# Side-chain swaps in a minibinder against the mercuric resistance operon regulatory protein

The target is the mercuric resistance operon regulatory protein from Pseudomonadota.

Target sequence: MPGRQMRNLTIGKAAQEAGVGVETIRFYERQGLIEQPAKGAGYRTYPPEVVARIRFIRQAQRIGFSLREAQELLALRANPEADCADVRAQAQHKIAEVDEKISELLRVRAALEAVVASCPGHGGLSGCTILEALDEAPREPSTCRCDEPRKRNTP

Starting binder sequence: SSREANRRVFRLLRRFLAQGLSPEQAFAASMRVARRSGDEDLIDSVKDFYGFFKEFGFESLFDDFGPADQ

Structure prediction before any mutation:
Amino acid sequence: MPGRQMRNLTIGKAAQEAGVGVETIRFYERQGLIEQPAKGAGYRTYPPEVVARIRFIRQAQRIGFSLREAQELLALRANPEADCADVRAQAQHKIAEVDEKISELLRVRAALEAVVASCPGHGGLSGCTILEALDEAPREPSTCRCDEPRKRNTP
Amino acid sequence: SSREANRRVFRLLRRFLAQGLSPEQAFAASMRVARRSGDEDLIDSVKDFYGFFKEFGFESLFDDFGPADQ
């Protein structure tokens, strides 16, 4: 019944070495990001390469990659036909995603600034330009429908 | 083995979040369902999901389990 190698770690020690909680290791197993090791003498032990994989996933998440994206990066590392261009492409997709979020937030800020600038700062809420702007969906200015003074969306 | 429990946790969380529950409320509700079922794999899966998202933030739920879950 001896089965545990000194180079392999129990789940608790693997979690400590990888800097995550035990539940996180089990979660990664459930998501298929790591393989659950076989039982030895009634215990599962985690070889060093699995601990390194856990660290990699943790670091990818800290940088802002989703679990799905971390899994794709791991698949690229395991593929002998992959090269750095494939990893670069995935990072470029993440940057594009971040740029879209930044652009959306900048549009929101600009819209709020414009509405605040037009607000008299008094009066009943039924005529509040800020609340009216929040009721309307944002749209591209490619087609003008400016002849509608307000939407049917009321507070 | 635990993949079925994993799927059930995803379905429970999506359902409760769609009802407007906060992530903490969604996990509490999911745990109540799991404990009522007596399914130890489901209970363990809810615990593992909760531990992970508590550690890394509940915002990850929407990044990893959003519209692509179907």
């Amino acid at each position: 019944m001896p089965g545990r190698q000194m180079r392999n770690l129990t789940i608790g020690k693997a979690a400590q070495e990888a800097g995550v909680g035990v539940e996180t290791i089990r979660f990664y197993e459930r998501q298929g990001l790591i393989e659950q090791p076989a039982k030895g003498a009634g215990y599962r032990t985690y070889p060093p390469e699995v601990v390194a994989r856990i660290r990699f996933i943790r670091q990818a998440q800290r940088i802002g990659f989703s679990l799905r994206e971390a899994q794709e990066l791991l698949a690229l590392r395991a593929n002998p036909e992959a090269d750095c261009a494939d990893v670069r492409a995935q990072a470029q997709h993440k940057i594009a995603e971040v740029d879209e979020k930044i652009s959306e937030l900048l549009r929101v800020r600009a819209a709020l600034e414009a509405v605040v600038a037009s607000c008299p700062g008094h009066g009943g809420l039924s005529g509040c330009t800020i609340l009216e702007a929040l009721d309307e969906a944002p749209r591209e200015p490619s087609t003008c429908r400016c002849d509608e003074p307000r939407k049917r969306n009321t507070p | 083995s635990s993949r079925e429990a994993n799927r059930r946790v995803f379905r429970l969380l999506r359902r409760f979040l769609a009802q407007g529950l906060s992530p903490e409320q969604a996990f509490a509700a999911s745990m109540r369902v799991a404990r009522r079922s007596g399914d130890e794999d489901l209970i363990d899966s809810v615990k593992d999901f909760y531990g992970f998202f508590k550690e890394f933030g509940f915002e990850s739920l929407f990044d990893d389990f959003g519209p692509a879950d179907q």

All structures and binding outcomes here are computer predictions, not measurements.

## Step 1: D48H+G51H

By the model's reckoning, the D48H+G51H variant is a weaker binder than the starting sequence, which remains the working design. On binder helix 3, Asp48 lies against the target's Arg26 and forms a salt bridge with its Arg30, while Gly51 grazes the target's Glu23. The variant has no reliable bound structure. Lost charge or added bulk could be responsible.

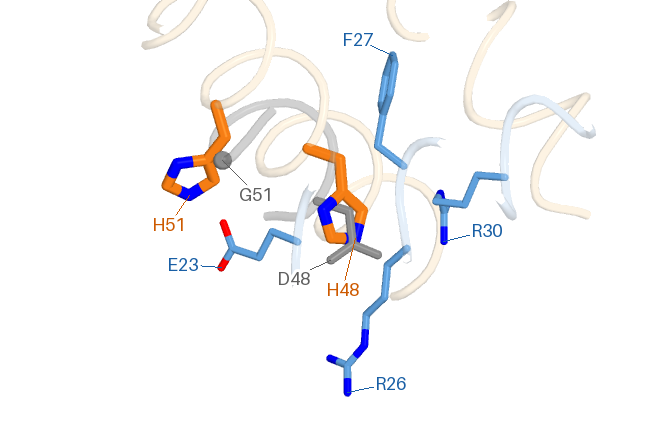
D48H+G51H, with old side chains in gray, new ones in orange, and the target's Glu23, Arg26, Phe27 and Arg30 in blue. Here and below, any dashes link polar atoms that lie close in one sampled model; some don't hold up in repeat predictions, and the text doesn't count them.

## Step 2: D44E+F52W

If D44E+F52W is introduced, binding is predicted to weaken. Binder Asp44 only brushes the target's Arg30, but Phe52, further along helix 3, nestles among the target's Thr24, Phe27, Tyr28, Gln61 and Leu67. Tryptophan may be too large for that space, although the variant's placement is uncertain and neither swap is isolated. Both are dropped.

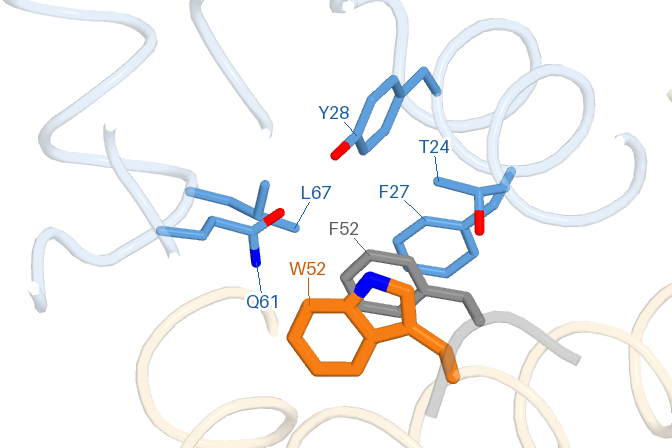
F52W among the target's Thr24, Phe27, Tyr28, Gln61 and Leu67.

## Step 3: F56L

The F56L variant's computed grip on the target is looser than before. Phe56, on binder helix 3, rests against the target's Thr24 and Arg58. Leucine's contacts cannot be assigned, but since it too is hydrophobic, the ring's size or flat face probably matters. Phenylalanine stays.

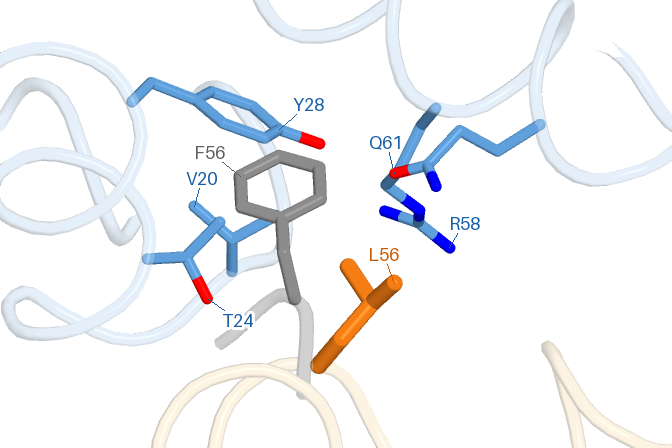
F56L with the target's Val20, Thr24, Tyr28, Arg58 and Gln61.

## Step 4: F52L+F65W

With F52L+F65W, the binder is expected to hold the target less avidly. Binder Phe52 and Phe65, the latter on helix 4, both touch the target's Phe27. Removing one ring and enlarging the other may spoil the fit around it, but no dependable structure shows how. The pair is set aside.

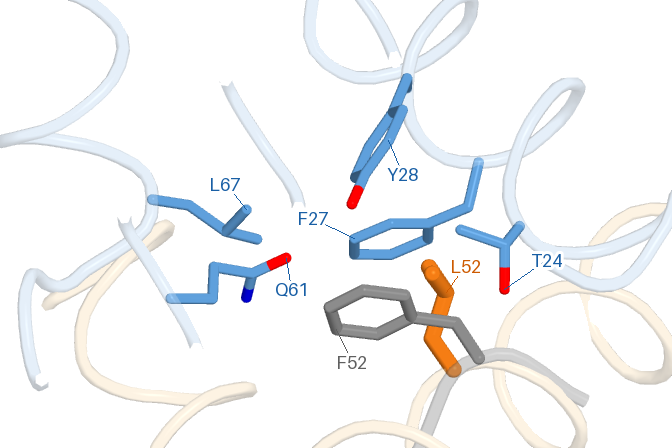
F52L, overlaid on the earlier design's pose, with the target's Thr24, Phe27, Tyr28, Gln61 and Leu67.

## Step 5: F52N+E55A

As for F52N+E55A, the binder ends up binding worse in the prediction. Glu55, on binder helix 3, lies against the target's Val20 and hydrogen-bonds to its Thr24 and Gly21 backbone. An alanine side chain cannot make those bonds, and asparagine is a small, polar substitute for binder Phe52. Either loss could matter, and the new contacts are unresolved. Neither swap is kept.

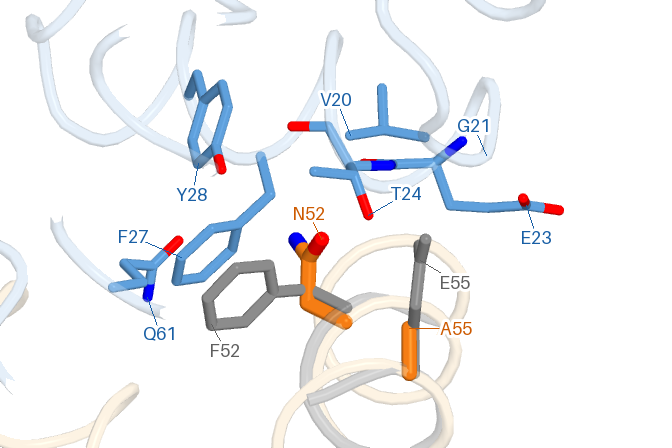
F52N+E55A, overlaid on the earlier design's pose, with target residues including Val20, Gly21, Thr24 and Phe27.

## Step 6: D48N

The model rates the D48N variant a weaker binder than the working design. Asparagine nearly matches the shape of binder Asp48 but lacks the charge for a salt bridge with the target's Arg30. This suggests that the charge matters in this background, though the variant cannot be placed reliably. Aspartate is retained.

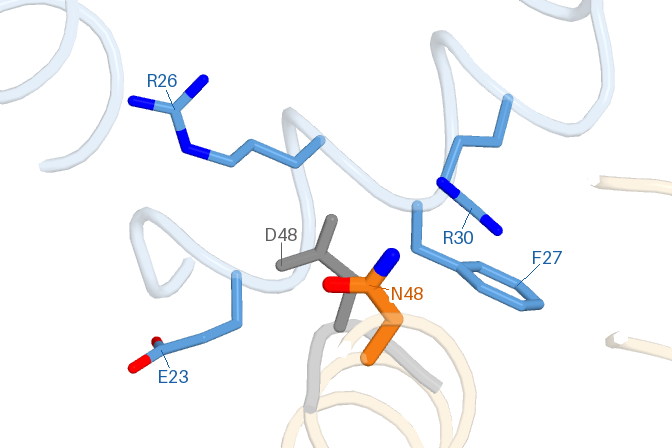
D48N beside the target's Glu23, Arg26, Phe27 and Arg30.

## Step 7: D44Y

If D44Y enters the binder, modelled binding weakens. Binder Asp44 makes only glancing contact with the target's Arg30, and tyrosine's position is uncertain, so the contacts do not explain the result. The swap is discarded.

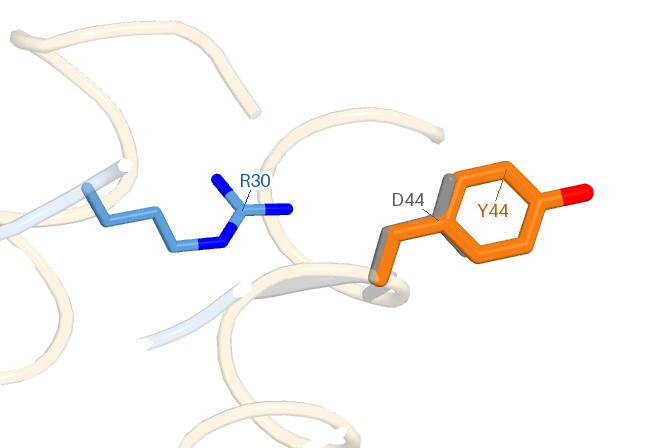
D44Y, overlaid on the earlier design's pose, near the target's Arg30.

## Step 8: S2E+D48E

The S2E+D48E variant's predicted grip is looser than the working design's. Ser2, on binder helix 1, hydrogen-bonds to the target's Arg30, which also pairs with binder Asp48. Glutamate offers a suitable charge at both positions, so its greater length may be the difficulty. No trustworthy structure tests that idea, and neither swap goes forward.

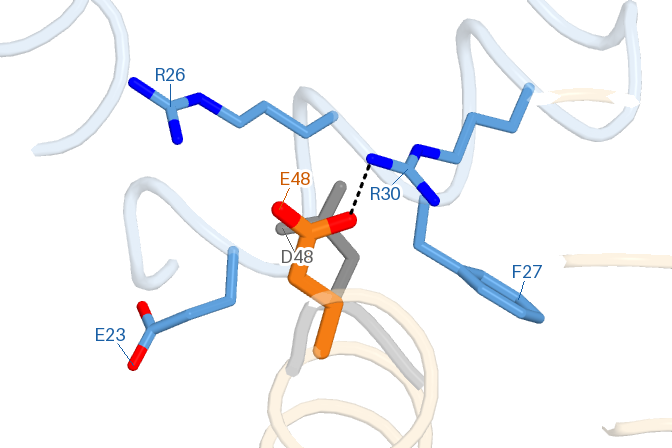
The D48E swap of this pair, with the target's Glu23, Arg26, Phe27 and Arg30.

## Step 9: D48E

With D48E alone, the prediction is that the binder may well bind less avidly. The previous loss therefore need not involve S2E. The new contacts are unknown, but the charge is unchanged, so the extra methylene plausibly misaligns the carboxylate with the target's Arg30. The working design keeps Asp48.

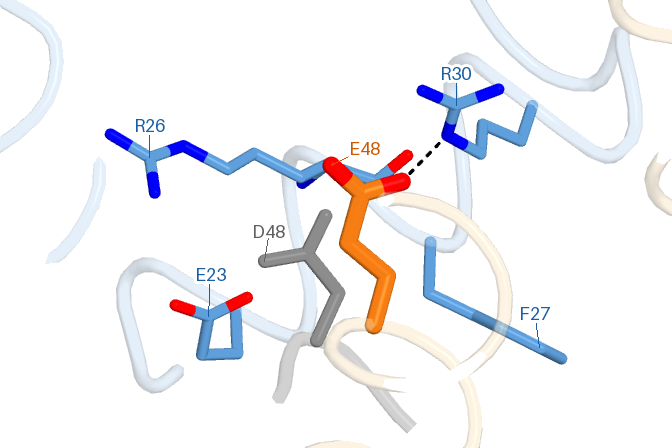
D48E with the target's Glu23, Arg26, Phe27 and Arg30.

## Step 10: N6L

As for N6L, the binder ends up with far better predicted binding. Asn6, on binder helix 1, hydrogen-bonds to the target's Gln31 and Arg30 backbone. Leucine instead packs against both residues and the target's Phe27. Covering this surface with a nonpolar side chain probably gains more than hydrogen bonds for which water competes.

The surrounding contacts change too. Binder Asp41 gains a salt bridge and Ser45 a hydrogen bond to the target's Arg30, while binder Arg3 bonds to the target's Gln31 backbone. Binder Asp48 loses its packing against Arg30 but keeps the salt bridge, and binder Phe52 and Phe56 leave the target's Thr24. N6L joins the working design.

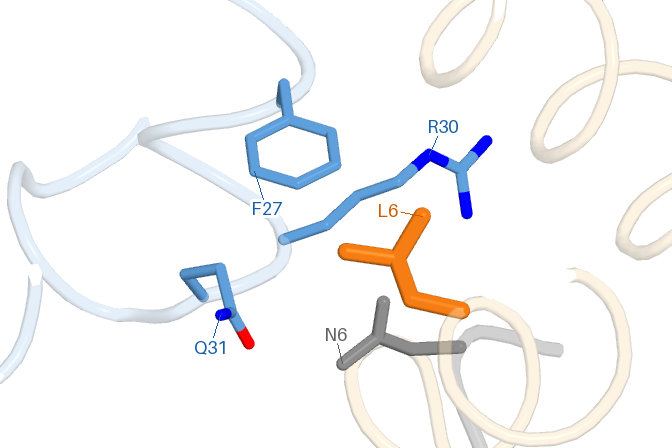
N6L with the target's Phe27, Arg30 and Gln31.

## Step 11: F49T+D64A

By the model's reckoning, the F49T+D64A variant is a stronger binder than the working design. On binder helix 3, Thr49 touches the target's Phe27 as phenylalanine does. On helix 4, Asp64 hydrogen-bonds to the backbone of the target's Leu67 and Arg68, whereas Ala64 lies against the target's Phe27 and bonds through its own backbone to the target's Gln31. Smaller side chains may fit more closely around Phe27, though neither swap can be credited alone. Both are carried forward.

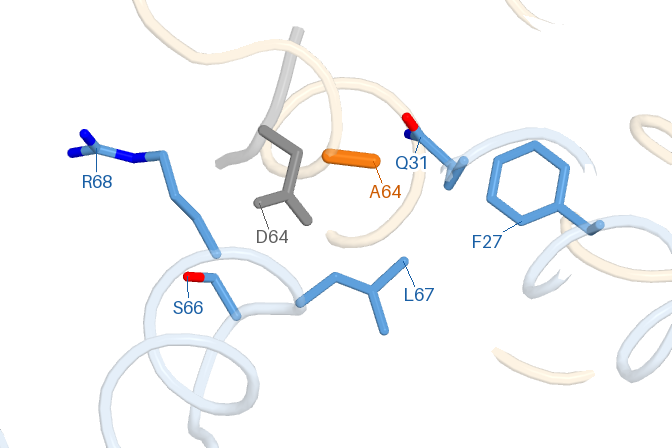
D64A with the target's Phe27, Gln31, Ser66, Leu67 and Arg68.

## Step 12: P23Q+E55T

If P23Q+E55T is introduced, binding is expected to weaken sharply. Pro23, on binder helix 2, has no lasting contact with the target. Threonine is probably too short to replace binder Glu55 in bonding to the target's Gly21 and Thr24, although losing the proline could also affect the binder's fold. No convincing bound arrangement emerges, and the pair is rejected.

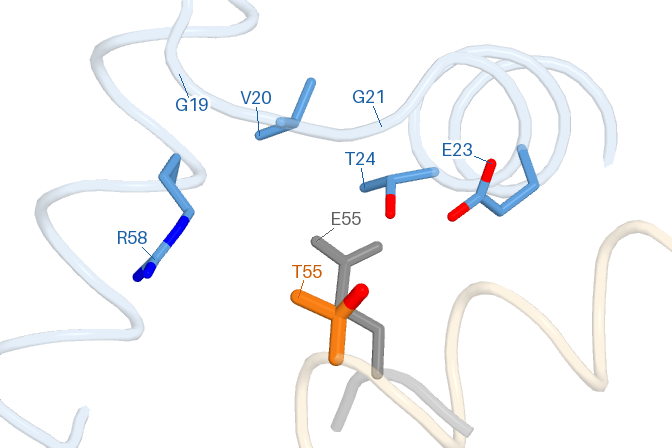
E55T with target residues including Val20, Gly21, Thr24 and Arg58.

## Step 13: F52Y

The F52Y variant's modelled grip is about as tight as before. Binder Tyr52 still packs against the target's Phe27 and Leu67, gives up its Tyr28, and trades packing for a hydrogen bond with its Gln61. Binder Ser60 also bonds to that glutamine, and binder Phe10 gains contact with Phe27 as Ala64 loses it. The site appears to tolerate a hydroxyl on the ring without net benefit, so Phe52 stays.

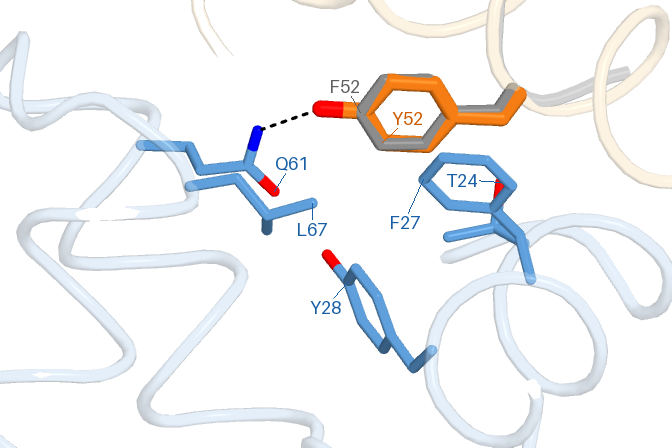
F52Y among the target's Thr24, Phe27, Tyr28, Gln61 and Leu67.

## Step 14: D48V

With D48V, the binder is predicted to bind much as before. Valine forfeits the salt bridge to the target's Arg30 but lies against its Arg26 and Phe27. Meanwhile, binder Asp44 pairs with both arginines, and binder Phe65 reaches Phe27. With binder Asp41 also recruited since step 10, neighboring acids may make the charge at position 48 dispensable. The swap offers no clear gain and is not adopted.

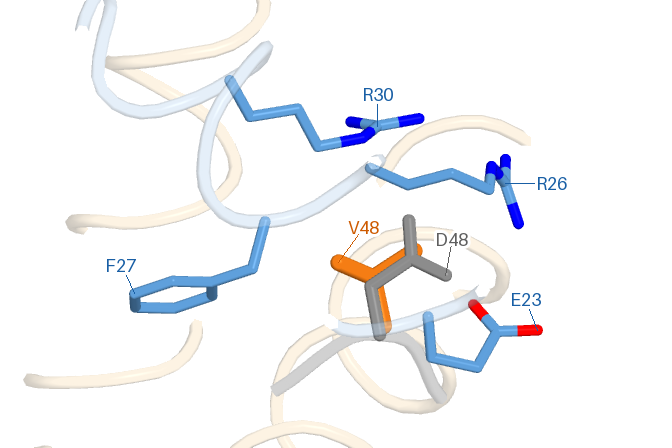
D48V beside the target's Glu23, Arg26, Phe27 and Arg30.

## Step 15: F56S

As for F56S, the binder ends up with worse computed binding. Binder Phe56 now rests on the target's Gln61, whereas serine only skims its Arg58. The binder shifts: its Leu61 and Ala64 leave the target's Phe27, and its Ser2 loses packing against the target's Arg30. New contacts from binder Phe10 to target Phe27 and binder Phe52 to target Thr24 apparently fail to compensate. As in step 3, a large ring seems to help seat the binder, and Phe56 is kept.

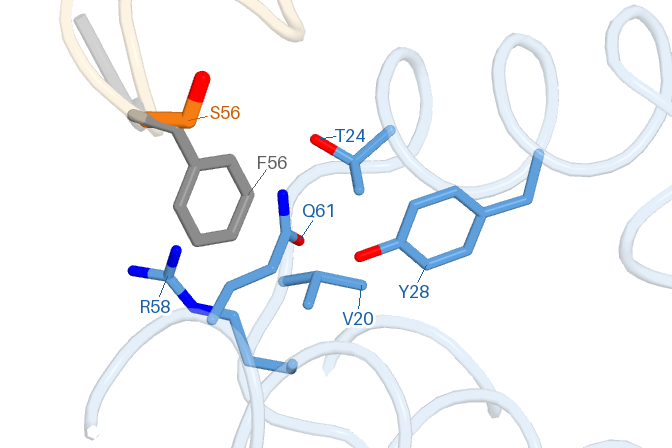
F56S with the target's Val20, Thr24, Tyr28, Arg58 and Gln61.

## Step 16: S45A+F65M

The model judges the S45A+F65M variant a stronger binder than the working design. Binder Ala45 loses serine's hydrogen bond to the target's Arg30 but still packs there. Binder Phe65 scarcely reaches the target's Gln31, and methionine makes no persistent contact. At the target's Phe27, binder Phe10 comes into contact and binder Leu61 withdraws. Alanine may stabilize helix 3, but the contacts do not clearly explain the gain or assign it to either swap. Both enter the working design.

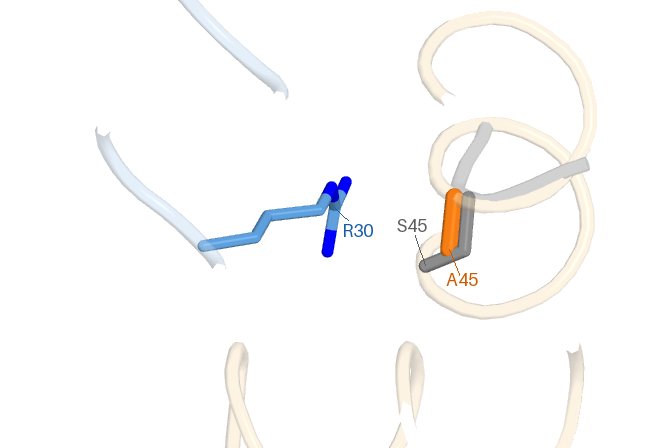
S45A next to the target's Arg30.

## Step 17: S2E+E55K

If S2E+E55K is introduced, predicted binding weakens greatly. Binder Glu2 loses serine's hydrogen bond to the target's Arg30 and sits near the target's Glu29. Binder Lys55 exchanges glutamate's contacts with the target's Val20, Gly21 and Thr24 for a bond to its Gly19 backbone, and approaches its Arg58. Each swap brings like charges together, so repulsion and lost bonds probably outweigh binder Phe56 regaining the target's Thr24. Neither is kept.

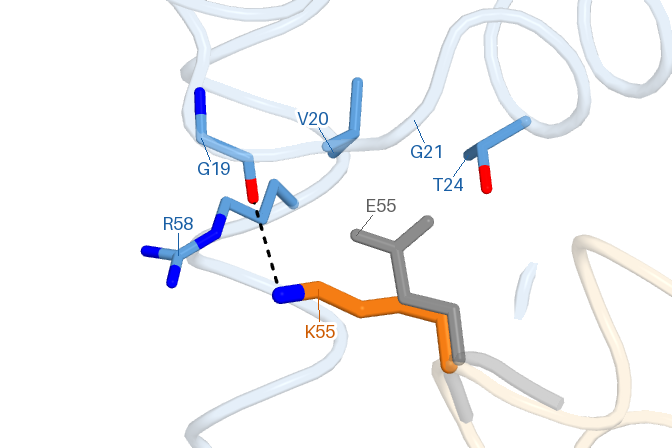
E55K with the target's Gly19, Val20, Gly21, Thr24 and Arg58.

## What the target asks of a binder

The best design of the series carries N6L+S45A+F49T+D64A+F65M. Its interface is modelled with confidence, and it is predicted to bind far better than the start.

Final binder sequence: SSREALRRVFRLLRRFLAQGLSPEQAFAASMRVARRSGDEDLIDAVKDTYGFFKEFGFESLFDAMGPADQ

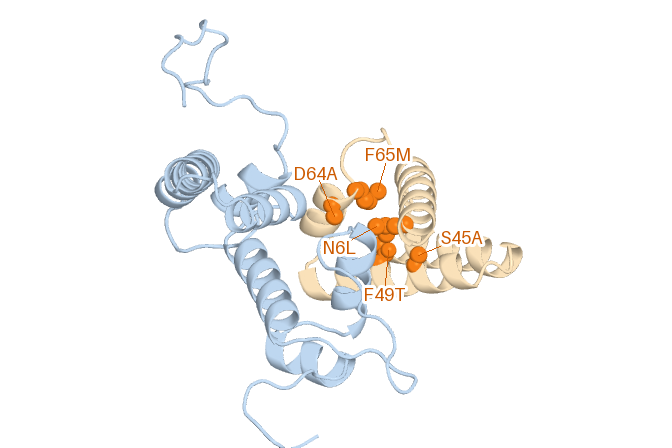
The final complex, with the target in pale blue, the binder in pale orange, and side chains that differ from the start as orange spheres.

The predictions favor close nonpolar packing around the target's Phe27, supplied by binder Leu6, Phe10, Thr49, Phe52 and Ala64. Leucine at position 6 has the clearest support, while the small residues at 45, 49 and 64 are favored only within paired swaps. Position 52 accepts phenylalanine or tyrosine, and position 56, against the target's Gln61, prefers phenylalanine to leucine or serine.

Around this patch, the predictions favor well-placed polar partners. Binder Ser2, Asp41 and Asp48 engage the target's Arg30, although valine serves at 48 when nearby acids take over. Binder Glu59 pairs with the target's Lys101. Binder Glu55 bonds to the target's Gly21 and Thr24, and every variant lacking it fares worse, though each carries a second swap.

The predictions argue against shrinking the ring at binder position 56, assuming that asparagine or glutamate can stand in for Asp48, and placing tyrosine at 44. Less directly, they discourage tryptophan, leucine or asparagine at 52, and like charges near the target's Glu29 and Arg58.